The target is a thioredoxin domain-containing protein, or possibly one domain of it.

Target sequence: MNDMVEEGELAPDFEALDTGLKSKKLSDYKGNVTVLAFFPGAFTSVCTKEMCTFRDSMANFNKFNAKVVGISVDSPFSLKEFATKNKLQFDLLSDGNREISGKYGALYKSFLNINGLTASKRSVFVLDKTGKIVYKWVSEDAGKEPDYKKIEEVISKYN

Starting minibinder: GNLSEEERREILEEARELYEQLEALMQRMEEAHRKNASQEEKQALAAQFRKYQDMEEALAALL

This is the structural model for those sequences.
């Protein structure tokens, strides 16, 4: 069974709680170019830098009516505190049961080389307005940041 | 739902305290990783981290 997803295919659907404990579905974002950004956890320095970089890029993303959705295995409470502390205004969704990360082929089984500590691989999937994956990046190295300029280029192309 | 304003506030304050513990534990796990600490030390930190995550989930079920 292959849990990975590919460019050119519709992104697998999901449902998850946001930081307000409200359920969100992937289909709630159709009609907009959507950036799904999986990250290992709310508390790591690289994740803070990544999410703050997306935050600082929001003016550019808003020009294209693009949505950013961050996804990690943290609880909605931890994600809420993380968003508040870093002034994040885009959606953060809790993958507490690891099902979304699994579907997207983006699950570490031994994060930080700790057996049994699961977390989302740092990944970016850009979806066009119909929900089709038009850009995929999945990193095996939790310390490697995405190519933010490339992501902006893809968003501009599919606007 | 059926929670008083004070009960909801107490739950949210407890969740904030758990966040601080989780943040500190993750920093310790990252440091242990950088220093190539033993699996035993890493597992002890991860077990404590999972315990606090479970407490957060229990708090969420109350809301």

All structures and changes in binding described here are computed, not measured.

Once the Met29Ile variant is adopted, the binder is predicted to bind about as before. Met29, in the binder's first helix, rests against the target's loop residues Ile114 and Leu117, which the shorter isoleucine only grazes. Small gains elsewhere may offset this, and the starting design remains the parent sequence.

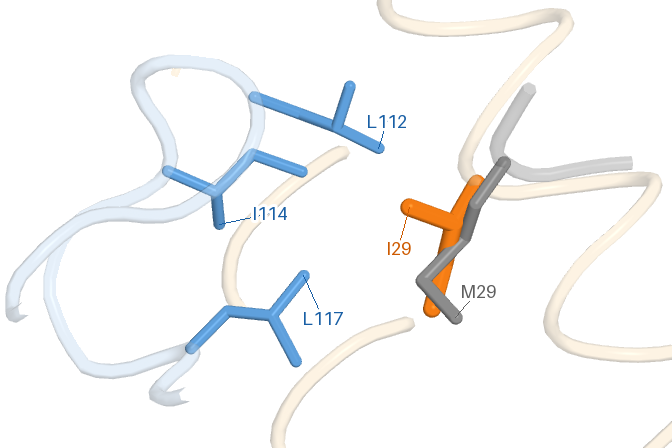
Met29Ile near target Leu112, Ile114 and Leu117, with the old side chain gray, the new one orange and target residues blue. The close-ups each come from a single predicted structure, whose polar contacts are dashed; the text goes by what most predictions agree on, which may be fewer bonds.

Should Phe49Val + Glu56Leu be adopted, the target is expected to be held more weakly. Both mutations lie in the binder's second helix. Valine loses the phenylalanine's contact with target Phe43. Leucine still lies against target Ser75 and Phe77, but cannot make the glutamate's hydrogen bonds to Ser75 and Ser78. Either loss could be responsible, and neither mutation is kept.

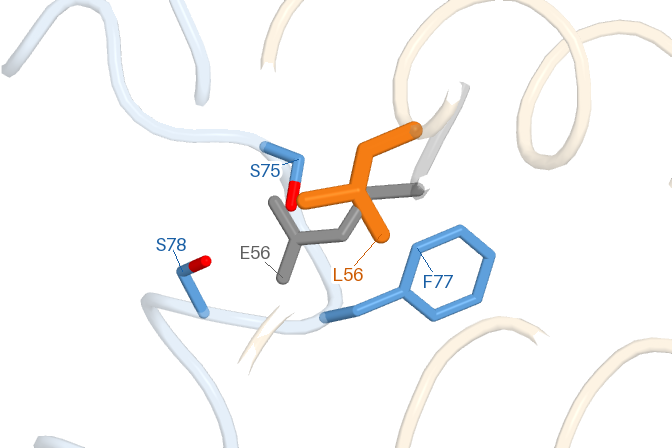
Glu56Leu with target Ser75, Phe77 and Ser78.

Our model suggests that Glu56Gln enhances recognition of the target. Glutamine preserves the hydrogen bonds to target Ser75 and Ser78 and the packing against Phe77. These contacts do not explain the gain, but a neutral amide may cost less to bury beside an aromatic ring than a charged carboxylate. This variant becomes the parent sequence.

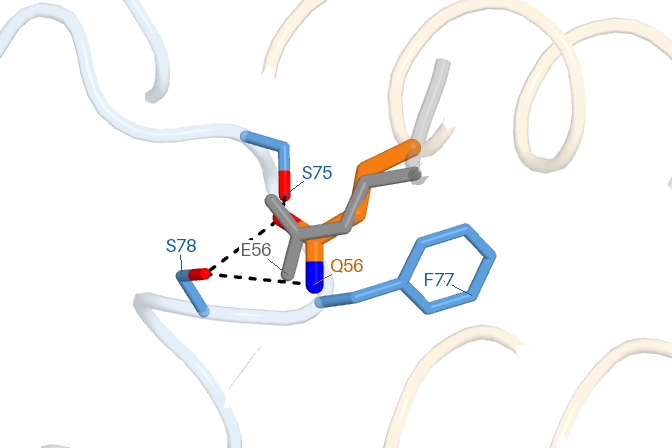
Glu56Gln with target Ser75, Phe77 and Ser78.

Once Phe49Met + Leu59Glu is adopted, the binder is predicted to bind far more loosely. Methionine only brushes target Phe43, where the binder's ring had packed. Glutamate still meets target Phe77, but puts a charge where leucine offered a nonpolar surface. Both mutations plausibly weaken hydrophobic packing, and the pair is dropped.

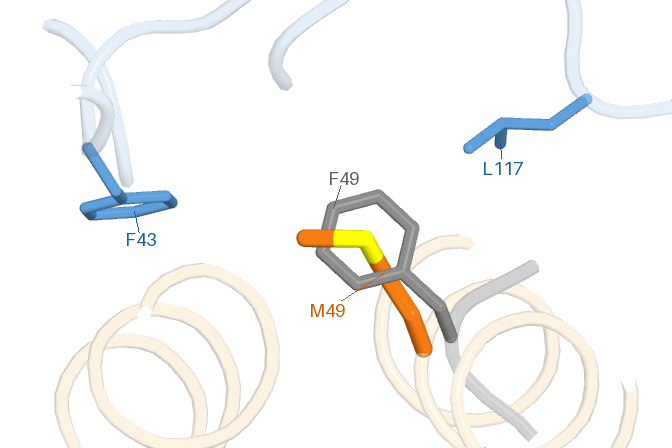
Phe49Met with target Phe43 and Leu117.

Should Met26Tyr + Met29Tyr be adopted, the computed hold on the target is far weaker. In the parent sequence, Met26 fits against target Phe43, Thr44 and Phe111, and Met29 against Ile114 and Leu117. The tyrosines may be too bulky and rigid for these spaces, though the variant's placement is too uncertain to assign contacts. It is set aside.

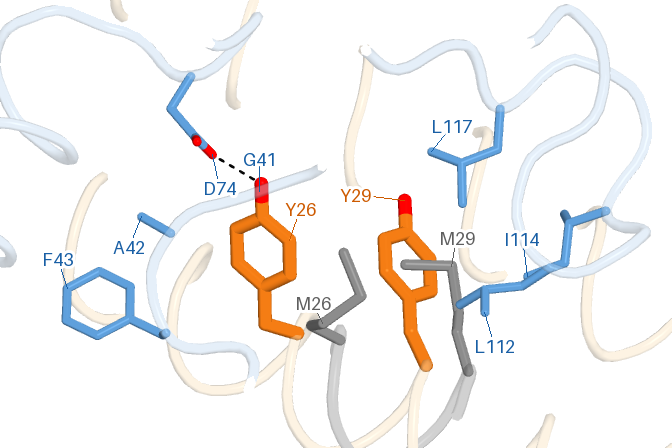
Met26Tyr + Met29Tyr with target residues including Phe43, Leu112, Ile114 and Leu117.

Our model suggests that Tyr19His + Ala60Leu improves recognition. Histidine, in the first helix, keeps the tyrosine's contacts with target Phe43, Ser78 and Glu81 and adds a hydrogen bond to Ser78. Near the end of the second helix, leucine reaches beyond target Phe77 to Leu17 and Pro76, covering nonpolar surface that alanine left open. Either could supply the gain, and both enter the parent sequence.

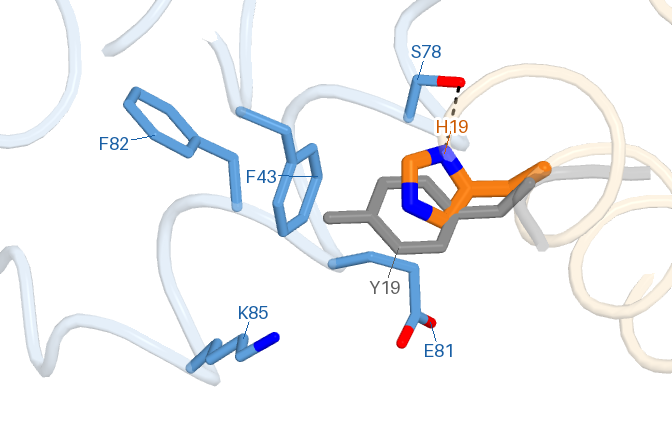
Tyr19His with target Phe43, Ser78, Glu81, Phe82 and Lys85.

Once His19Gln + Glu23Phe is adopted, predicted binding is much looser. Glutamine loses the histidine's hydrogen bond to target Ser78 and its contact with Phe43. One helical turn along, phenylalanine still touches target Phe43 but gives up the glutamate's salt bridge to Lys85. Their effects cannot be separated here, and the parent sequence stands.

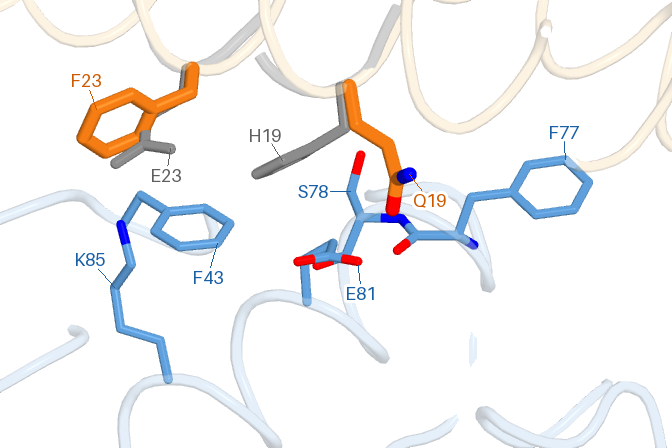
His19Gln + Glu23Phe with target Phe43, Phe77, Ser78, Glu81 and Lys85.

Should Gln53Gly + Gln56Leu be adopted, the target is expected to be held far more weakly. Binder Gln53 has only a glancing contact with target Arg98, but glycine there may destabilize the second helix. Leucine at 56 forfeits the hydrogen bond to target Ser75 and scarcely reaches Phe77. It again accompanies a decline, suggesting that this position prefers a polar tip. The pair is discarded.

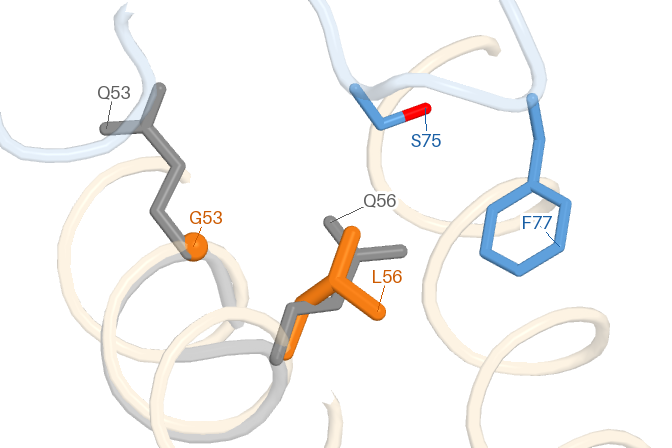
Gln53Gly + Gln56Leu with target Ser75 and Phe77, the old binder overlaid on the new pose.

Our model suggests that His19Tyr + Met29Leu hinders recognition. The restored tyrosine packs against the same target residues as histidine but lacks the hydrogen bond to Ser78. Leucine, like isoleucine before it, only skims the target loop at Ile114 and Leu117. The two losses may add up, and neither mutation is retained.

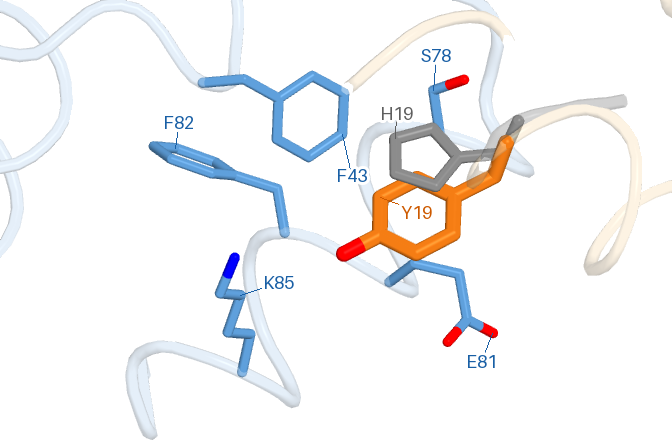
His19Tyr with target Phe43, Ser78, Glu81, Phe82 and Lys85.

Once His19Tyr + Glu30Ile is adopted, the binder is predicted to bind much as before. Tyrosine again gives up the bond to target Ser78, though here it also reaches Lys85. Isoleucine keeps the glutamate's contact with target Thr44 and adds one with Leu112. Either this extra packing compensates, or histidine's advantage over tyrosine is small. The parent sequence is unchanged.

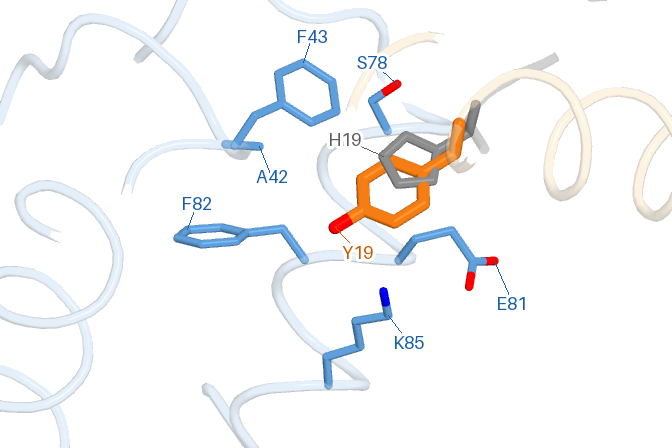
His19Tyr with target residues including Phe43, Ser78, Glu81 and Lys85.

Should Lys42Met + Gln53Glu be adopted, the modelled hold on the target is far weaker. Methionine retains the lysine's packing against target Ile114 but cannot hydrogen-bond to the backbone of Leu112, and binder Met29 loses its contacts with the same loop. Glutamate at 53 remains at the fringe of target Arg98, forming no salt bridge. A less secure grip on the loop may be the cause, and the variant is dropped.

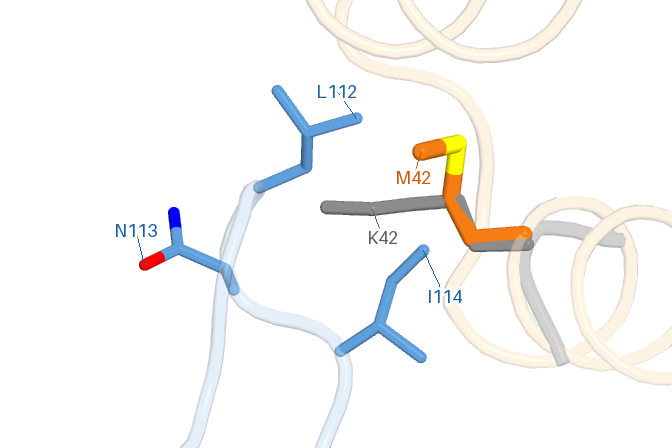
Lys42Met with target Leu112, Asn113 and Ile114.

Our model suggests that Arg50Pro greatly hinders recognition. Binder Arg50 sits near the like charge of target Arg98, whereas proline makes no lasting contact. Any relief from repulsion is probably outweighed by distortion of the second helix, since proline cannot donate a backbone hydrogen bond. The neighboring binder residue Phe49 also loses touch with target Leu117. Proline is not kept.

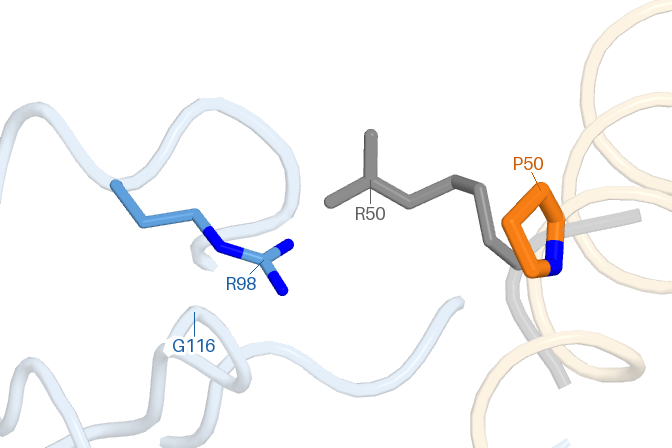
Arg50Pro with target Arg98 and Gly116.

Once Arg50Gln is adopted, predicted binding is essentially unchanged. Glutamine also removes the charge near target Arg98 and makes no lasting contact, but it suits a helix. This suggests that the repulsion matters little and that proline's penalty comes from the backbone. The parent sequence keeps Arg50.

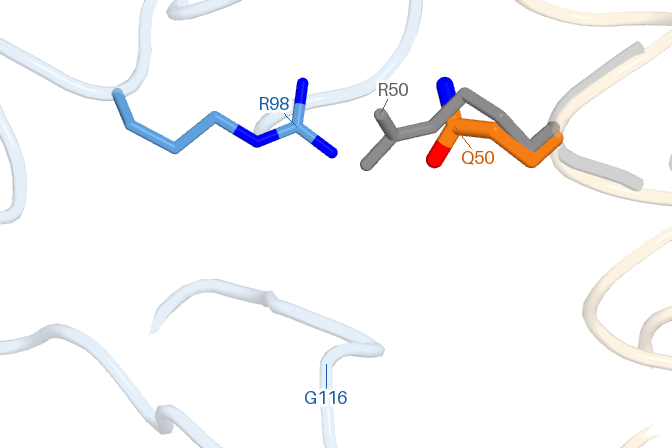
Arg50Gln with target Arg98 and Gly116.

Should Ala15Gly + Glu20Tyr be adopted, the target is expected to be held more tightly. Both lie in the first helix, where glycine gives up most of the alanine's contact with target Phe77. Binder Glu20 has no steady partner, whereas tyrosine both packs against target Glu81 and hydrogen-bonds to it. That new contact is a likely source of the gain, although neither mutation is tested alone. The pair joins the parent sequence.

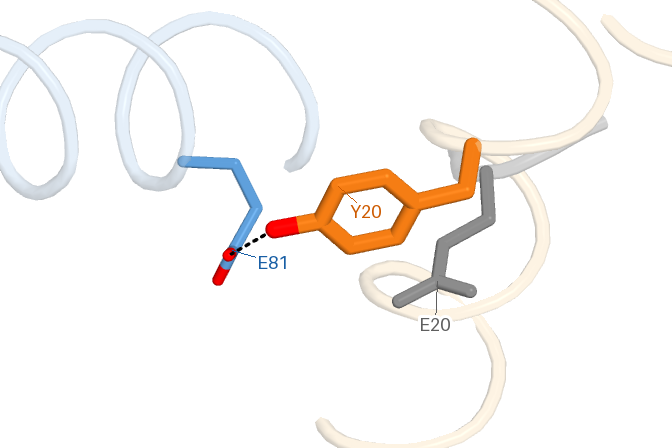
Glu20Tyr with target Glu81.

Our model suggests that Gly15Lys + His19Thr strongly impairs recognition. Lysine gains contact with target Phe77, but the short threonine loses the histidine's hydrogen bond to Ser78. Binder Tyr20 loses its bond to target Glu81, and binder Arg16 its packing there, so this stretch of helix may be seated less well. Neither mutation is carried forward.

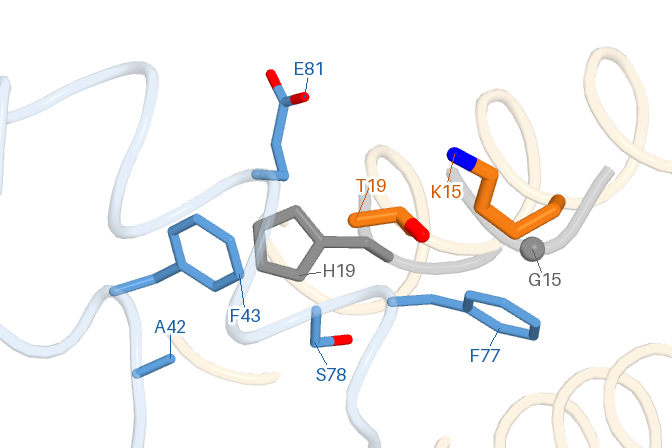
Gly15Lys + His19Thr with target Ala42, Phe43, Phe77, Ser78 and Glu81.

Once Glu23Ile + Asn36Gly is adopted, the binder is predicted to bind about as tightly as before. Isoleucine keeps the contact with target Phe43 but loses the salt bridge to Lys85. Position 36, in the loop between the binder's helices, has no steady target contact with either residue. The salt bridge therefore seems dispensable, and its loss alone is unlikely to explain the decline with His19Gln + Glu23Phe. The parent sequence stays.

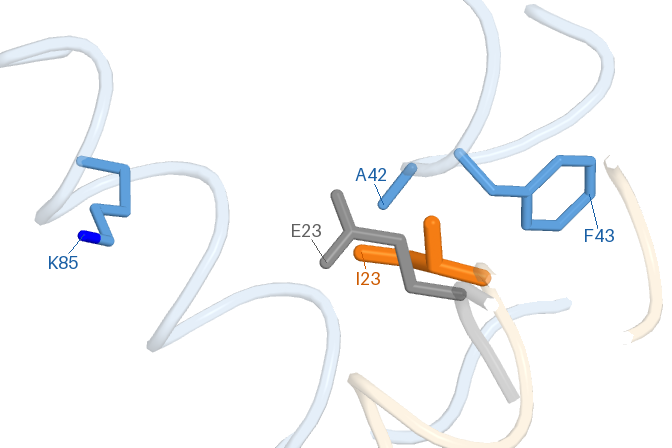
Glu23Ile with target Ala42, Phe43 and Lys85.

Should Leu12Val + Met29Leu be adopted, the target is expected to be held about equally tightly. Valine, in the first helix, draws back from target Phe77, and leucine at 29 again only grazes Ile114 and Leu117. These lighter contacts appear tolerable, so Met29Leu alone may not account for the earlier decline with His19Tyr. The variant is not taken up.

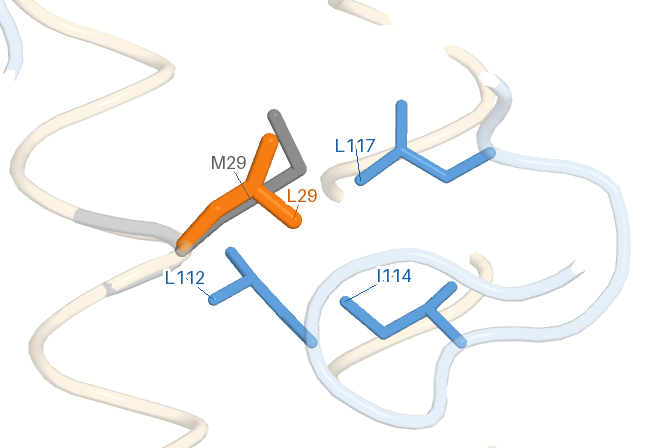
Met29Leu with target Leu112, Ile114 and Leu117.

The best design overall carries Ala15Gly + Tyr19His + Glu20Tyr + Glu56Gln + Ala60Leu. It is predicted to bind far better than the starting design, and its interface is modelled with confidence.

Final sequence: GNLSEEERREILEEGRELHYQLEALMQRMEEAHRKNASQEEKQALAAQFRKYQDMQEALLALL

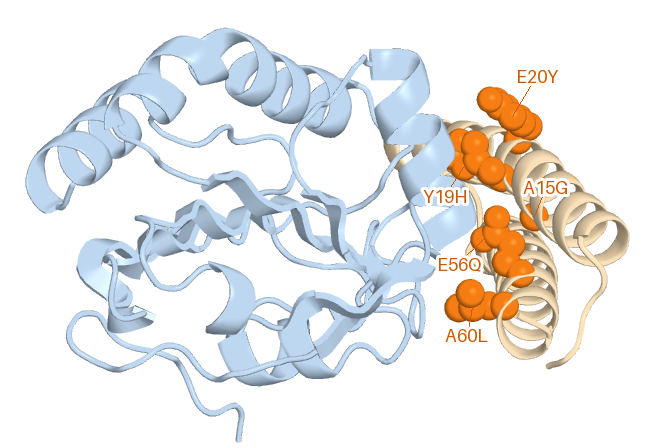
The final complex, with the target pale blue, the binder pale orange and side chains that differ from the start shown as orange spheres.

Against this target, the predictions favor nonpolar cover for two aromatic residues. Binder leucines at 12, 59, 60 and 63 gather around target Phe77, with Leu60 extending to Leu17 and Pro76, while binder Met26 and Phe49 meet target Phe43. Beside these patches, they favor uncharged side chains that both pack and hydrogen-bond: binder Gln56 with target Ser75 and Ser78, binder Tyr20 with target Glu81, and binder His19 with target Ser78, though tyrosine can also serve at 19. The target loop from Leu112 to Leu117 is met by a medium-sized nonpolar residue at binder position 29 and by polar groups that can bond to its backbone, those of binder His33, Gln43 and, in some models, Lys42.

The predictions argue most directly against proline at binder position 50. With less certainty, because the mutations come in pairs, they disfavor tyrosines at 26 and 29, smaller residues at 49, glutamine or threonine at 19, leucine at 56, a charge at 59, methionine at 42 and glycine or glutamate at 53. Neither the salt bridge to target Lys85 nor the repulsion near target Arg98 appears to matter much to predicted binding.